A nanobody against an Olsenella DUF7674 family protein

We began with a 121-residue nanobody, modelled against a largely helical site on a DUF7674 family protein from Olsenella.

Target sequence: MLLEVFRSKESELNEGLLGSFPEIKSEFESYVSWQDGMETGAFLTYGDVFRSHVERALTTGDSVFHERTADFIENLFLTGDDYATSVVYVGVLEGLKADCDNEKVRAFLKPVTRKQFEELVY

Starting nanobody: QVQLQESGGGLVQPGGSLRLSCAASGRTDGISSMSWFRQAPGKEREFVAVAIRSIGKTFYADSVQGRFTVSRDDAKNTVYLQMNSLKPEDTAVYYCAIYRRLGRGRGAQYWGQGTQVTVSA

In silico complex, binder last:
Amino acid sequence: MLLEVFRSKESELNEGLLGSFPEIKSEFESYVSWQDGMETGAFLTYGDVFRSHVERALTTGDSVFHERTADFIENLFLTGDDYATSVVYVGVLEGLKADCDNEKVRAFLKPVTRKQFEELVY
Amino acid sequence: QVQLQESGGGLVQPGGSLRLSCAASGRTDGISSMSWFRQAPGKEREFVAVAIRSIGKTFYADSVQGRFTVSRDDAKNTVYLQMNSLKPEDTAVYYCAIYRRLGRGRGAQYWGQGTQVTVSA
């Protein structure tokens, strides 16, 4: 018997996020509970839930969280998936550039991500 | 409150072209991305294309790469989708979407009502 589940790009990105950052699960589930659950738009989940955790980690100096973040988003860029790439730009990097100390953000990013962050026009 | 109005859909033969437009009105400050999605009967809505202001780049689903071109006119808050070399499998309702960054930790995504594209011999 073939057990196969078709997953949307949204579901794949949201599952990947929770797999890499299980500590955000409670906030994530609350955020999506009145929306589309795991199908909730990844611009929204990455922008509202994930990025807020990244921003708080900058404030508290949580370097371990930053390192995990840097690896996670670098790997998304390296997949070459156009939609995943757009989610990192729109959901994560634009907000970090607009709202955070850019030198601190730049310092924890990996090479591909750092280059893209520096090239944002914000 | 953002209102999105799609236009340009219709019936076209395989190999033909169509150009979709979507104008945003209302609160249009902070628009980051302008996107197209589509939904065929019996299928889930799927990403088609996105134009991102902050990096001046466009991205496409694999199924439309090389055939579709997304562009935006920020002065008019309008996004376009030029669809060339259309195939029957491109038949769907096409939805415009925008993402607005509202400030620290918040964003909103808005959807149009959709425009039908039918590709049939």

Residues are numbered consecutively along each chain, without an antibody numbering scheme. All structures and outcomes here were computed, and no affinity was measured.

The binder's CDR2 lay across target Asp82, Thr85, Ser86, Tyr89, Val90 and Leu120, using Ile52, Ile55 and Phe59. Binder Ser32 and Ser54 hydrogen-bonded to target Glu94. From CDR3, Tyr99 covered target Phe43, Leu44 and Val90, while framework Phe47 rested against target Tyr83. Each mutant was compared with the baseline, the best design up to that point.

1. The S33Y+R106E+A108R mutant was predicted to lose a great deal of affinity. Binder Ser33 had sat against target Val90, Arg106 had brushed target Tyr31, Asp48 and Arg51, and Ala108 had grazed target Leu44. The mutant could not be placed reliably, so its contacts were unknown. A tyrosine may have been too bulky beside Val90, but we could not single out any substitution.

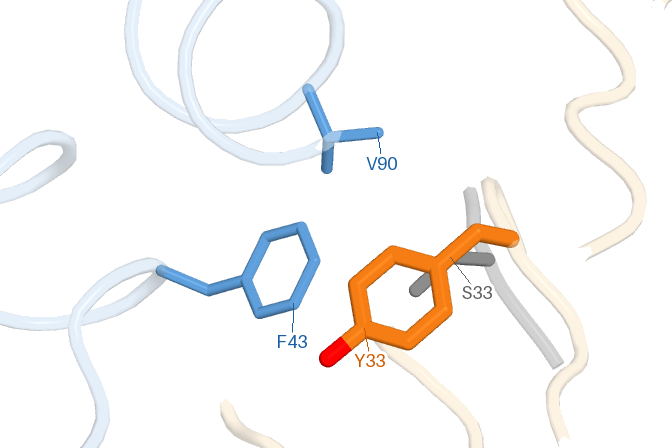
S33Y beside target Phe43 and Val90, with the old side chain in gray, the new one in orange and target residues in blue. Here and below, any dashes link polar atoms that lie close in one sampled model; the description keeps to bonds found in a majority of the models.

2. Against the baseline, S54P+Y99E was predicted to make a far poorer binder. Binder Ser54 had hydrogen-bonded to target Glu94 and, backbone to backbone, to target Val121. Proline has neither a hydroxyl nor a backbone NH, and glutamate at 99 would bring charge to the hydrophobic patch that tyrosine had covered. Either could have been responsible, though no dependable pose emerged to tell us.

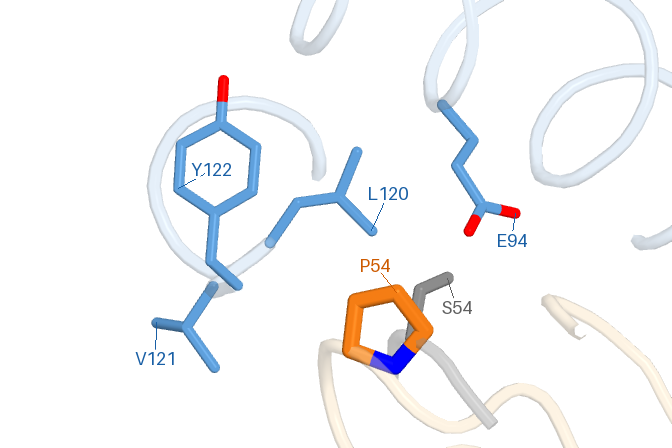
S54P with target Glu94, Leu120, Val121 and Tyr122.

3. Per the model, S54D probably lowered affinity. Both of the serine's hydrogen bonds disappeared, and the aspartate put its negative charge next to target Glu94. Lost bonding and repulsion likely outweighed new contacts elsewhere, such as binder Phe37 against target Tyr83.

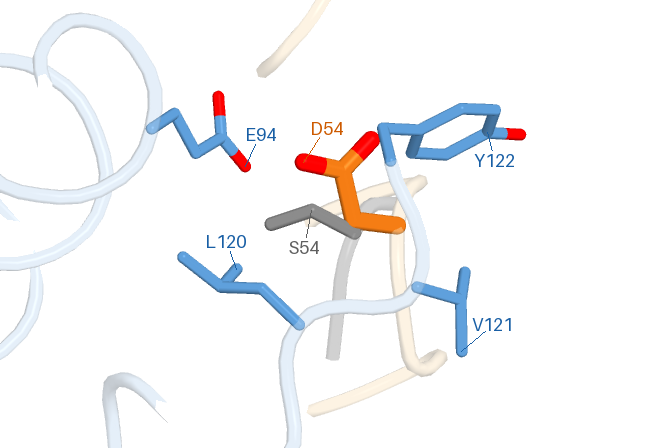
S54D near target Glu94, Val121 and Tyr122.

4. The D29F+G30N mutant was expected to keep about the baseline's affinity. Neither CDR1 position engaged the target consistently, before or after. Binder Arg104 lost its hydrogen bond to the backbone of target Asp99, apparently at little cost. We kept the starting design.

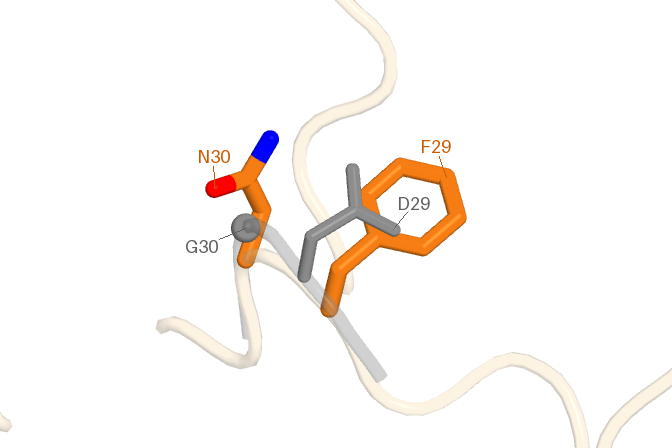
D29F+G30N, with no target residue near enough to draw.

5. Y99F+R101K was predicted to leave a much poorer binder than the baseline. Binder Phe99 still met target Phe43 and Val90 but no longer reached Leu44. Arg101 had only skimmed the target, whereas Lys101 formed a salt bridge with target Glu94. Even with that bridge the pair failed to hold the predicted affinity, perhaps because the tyrosine's fuller coverage mattered more, though the two effects were not separated.

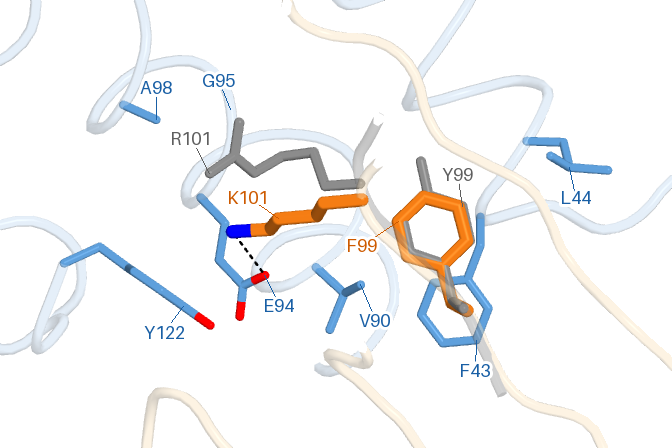
Y99F+R101K among target Phe43, Leu44, Val90 and Glu94.

6. According to the model, K57Y probably did little to affinity. Binder position 57 gave up a hydrogen bond to target Gln116 and laid its new ring against target Tyr89. This looked like an even trade, and the baseline stood.

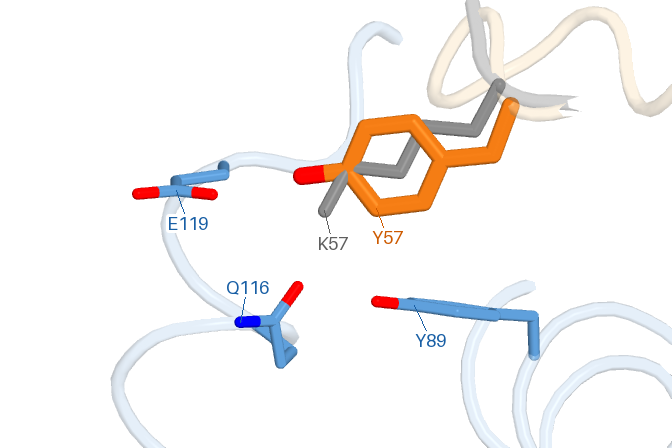
K57Y with target Tyr89, Gln116 and Glu119.

7. The S54N+F59I mutant was predicted to lose affinity. Binder Asn54 touched target Glu94, Leu120 and Tyr122 and bonded to the backbone of Val121, but the hydrogen bond to Glu94 and the backbone pairing were gone. Ile59 kept the phenylalanine's partners and added target Ser86, while binder Asp62 came close to the like-charged target Asp82. Losing the serine was a plausible cause, although F59I may have contributed.

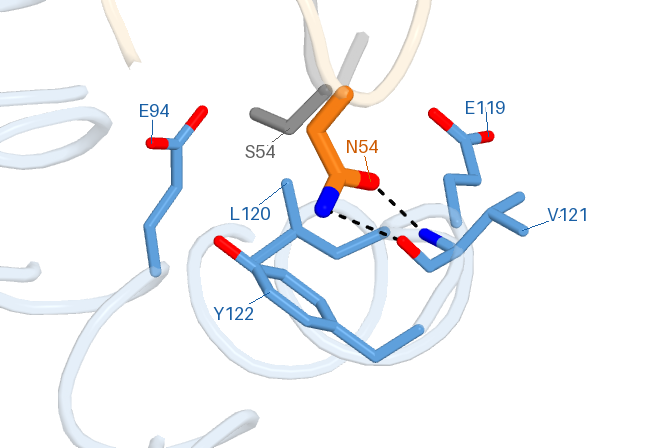
S54N beside target Glu94, Leu120, Val121 and Tyr122.

8. Relative to the baseline, V50Q was predicted to give a weaker binder. Binder Val50 had only grazed target Ser86; glutamine hydrogen-bonded to it and reached target Phe43. The added contacts did not explain the result, but burying a polar amide near an aromatic ring may have cost more than one bond repaid.

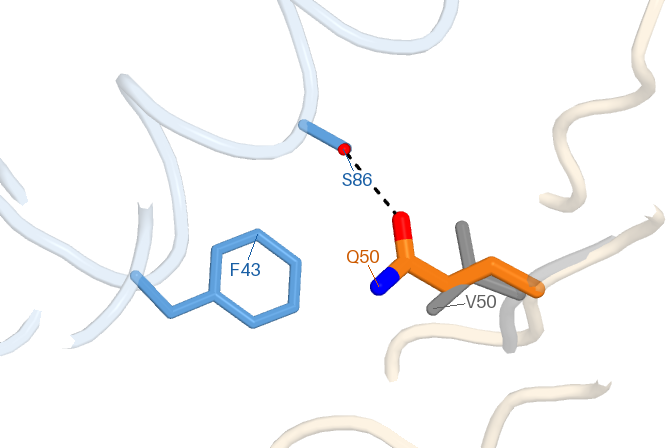
V50Q with target Phe43 and Ser86.

9. Per the model, S54K+Q109V probably reduced affinity. A lysine might seem a natural partner for target Glu94, yet binder Lys54 formed no salt bridge. It lay against target Tyr122, without either of the serine's hydrogen bonds. Binder Val109 met target Leu44 as the glutamine had, so position 54 was the likelier culprit.

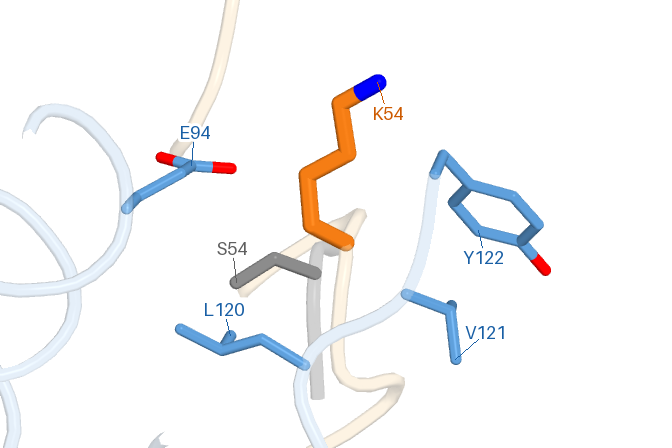
S54K near target Glu94, Val121 and Tyr122.

10. The S33A mutant was predicted to gain affinity. Binder Ala33 kept the contact with target Val90 and added target Phe43. Removing a hydroxyl from between two hydrophobic side chains probably improved the fit without adding bulk. The Arg104 bond to target Asp99 lapsed again, and this mutant became the baseline.

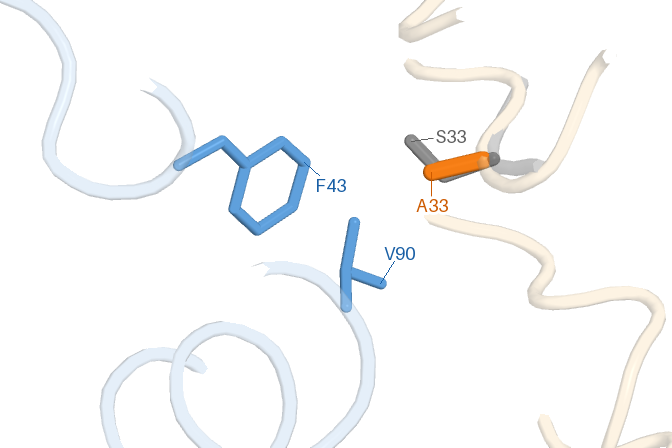
S33A with target Phe43 and Val90.

11. Against the new baseline, S35D+K57I was predicted to make a poorer binder. Binder Ile57 settled against target Tyr89, which the lysine had only brushed in this baseline. Position 35 stayed in slight contact with target Phe43 but now carried a charge. Since tyrosine had been tolerated at 57, we could suspect the aspartate beside that hydrophobic ring, without proving it.

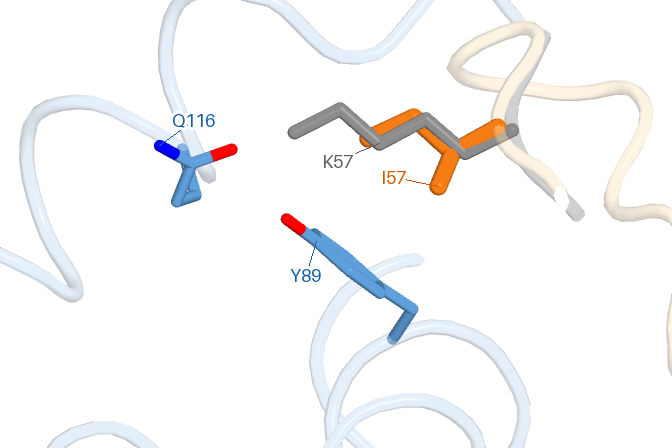
K57I beside target Tyr89 and Gln116.

12. In the model, R53E+G107W probably cut affinity sharply. Binder Gly107 had made a backbone hydrogen bond to target Asp48. Tryptophan lost that bond and lay against target Arg51, Glu94 and Gly95, while binder Ala33 came away from target Phe43, suggesting that the large ring had disturbed the fit. Position 53 had no lasting contact in either form, though its charge reversal may have hurt against this acidic surface.

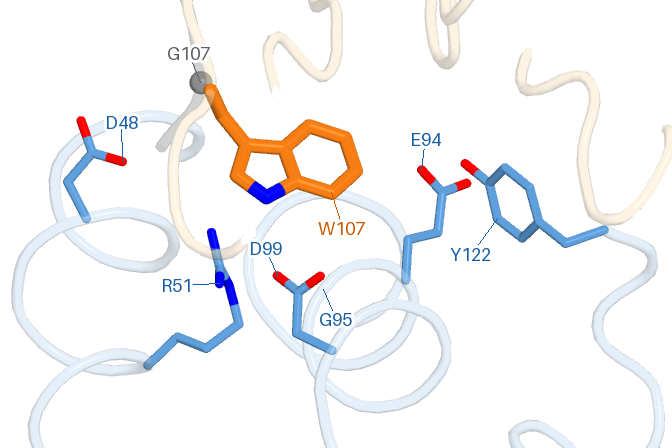
G107W among target Asp48, Arg51, Glu94 and Gly95.

13. The R104G+R106K mutant was expected to gain affinity. Binder Arg104 had been only loosely touching target Asp99, and glycine made no persistent contact. Lys106 rested against target Asp48, where arginine had merely brushed Asp48 and Arg51. A better-placed positive charge or a more flexible loop might have helped. Both substitutions entered the baseline.

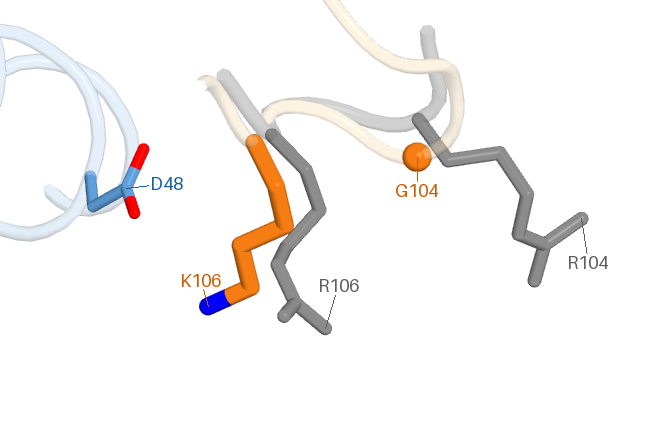
R104G+R106K with target Asp48.

14. Compared with that baseline, K57R was predicted to leave binding essentially unchanged. Binder Lys57 no longer had a regular partner, whereas arginine hydrogen-bonded to target Tyr89, and binder Arg101 also met target Tyr122. These additions brought no clear benefit, and we did not keep the substitution.

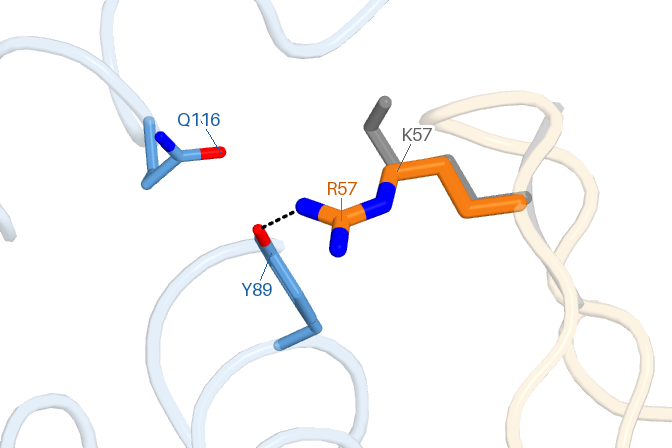
K57R near target Tyr89 and Gln116.

15. Per the model, A108S probably did not alter affinity. Both alanine and serine at this binder position only skimmed target Leu44, so the hydroxyl presumably had little to gain or disturb. The baseline stayed.

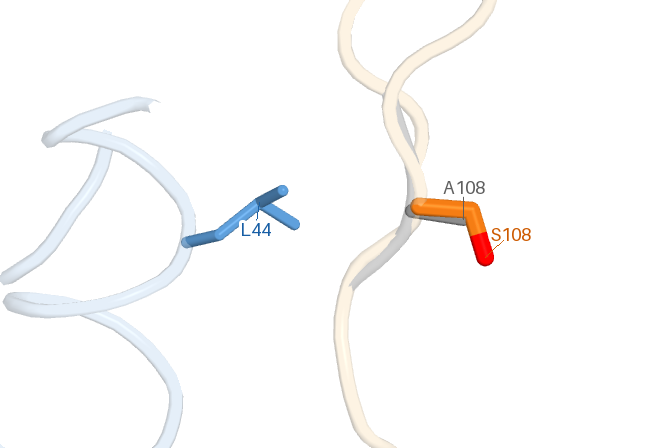
A108S beside target Leu44.

16. The K57R+K106R mutant was predicted to roughly keep the baseline's affinity. Binder Arg57 again bonded to target Tyr89, and Arg106 returned to its light touch on target Asp48 and Arg51. Undoing the lysine cost little, hinting that R104G had mattered more in mutant 13, although it was never tested alone. Neither substitution was kept.

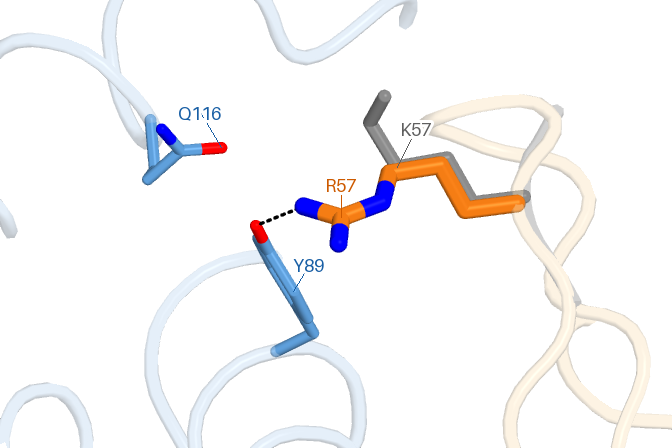
K57R with target Tyr89 and Gln116.

17. Against the baseline, I52V+I55V+K57R was predicted to make a better binder. Binder Val52 kept target Val90 but released Ser86 and Tyr89, Val55 kept target Tyr89 but released Leu120, and Arg57 hydrogen-bonded to Tyr89. Because K57R alone had been neutral, one or both valines probably contributed, perhaps together with the arginine. Fewer contacts did not explain the gain, though shorter side chains may have let CDR2 seat more comfortably. All three were carried forward.

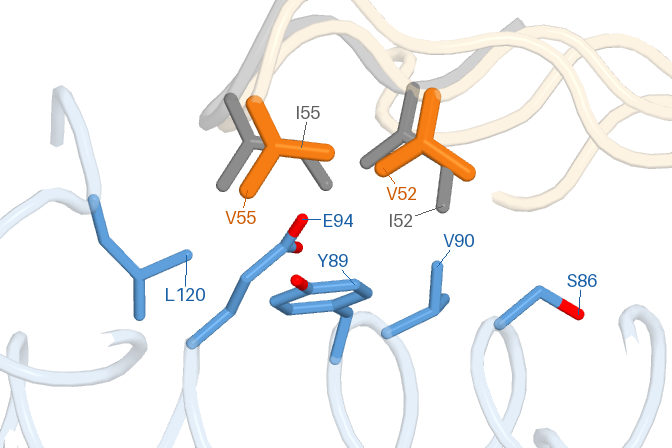
I52V+I55V among target Ser86, Tyr89, Val90 and Leu120.

That mutant was the best overall. It carried S33A+I52V+I55V+K57R+R104G+R106K, had a confidently modelled interface, and was predicted to bind far better than the starting design.

Final nanobody: QVQLQESGGGLVQPGGSLRLSCAASGRTDGISAMSWFRQAPGKEREFVAVAVRSVGRTFYADSVQGRFTVSRDDAKNTVYLQMNSLKPEDTAVYYCAIYRRLGGGKGAQYWGQGTQVTVSA

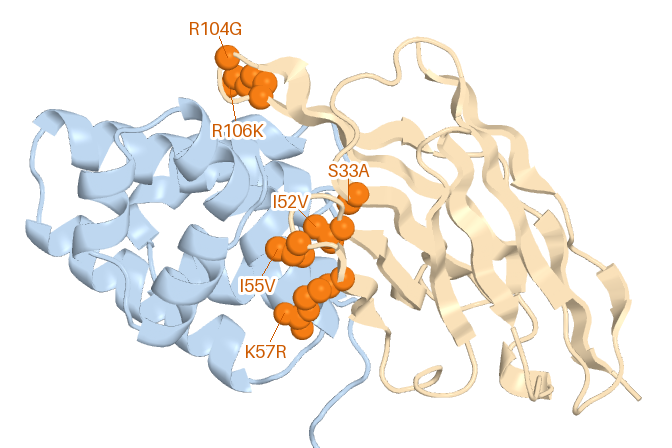
The final complex, with the target in pale blue, the binder in pale orange and side chains that differ from the start as orange spheres.

So what did this target want? The predictions favored covering its hydrophobic Phe43, Leu44 and Val90 with binder Tyr99 and a small, nonpolar Ala33. Along target Tyr89 and Val90, they favored compact valines at binder 52 and 55, in company with Arg57, a position that also tolerated lysine or tyrosine earlier on. Binder Phe37, Phe47 and Phe59 supplied aromatic cover from target Asp82 to Tyr89.

The favored polar anchors were small. Binder Ser32 and Ser54 bonded to target Glu94, with Ser54 also pairing with the Val121 backbone, and every mutant that replaced Ser54 was predicted to be weaker. The backbones of binder Tyr60 and Gly107 held target Asp82 and Asp48. Binder 104 needed no side chain, and 106 accepted lysine or arginine.

The predictions argued against an acid at binder 54 and glutamine at 50. Less certainly, since these came in combinations, they disfavored bulk at 33 or 107, an acid at 35 and replacing Tyr99. An extra hydrogen bond or salt bridge was no guarantee of better predicted binding, and the gains came mostly with smaller side chains.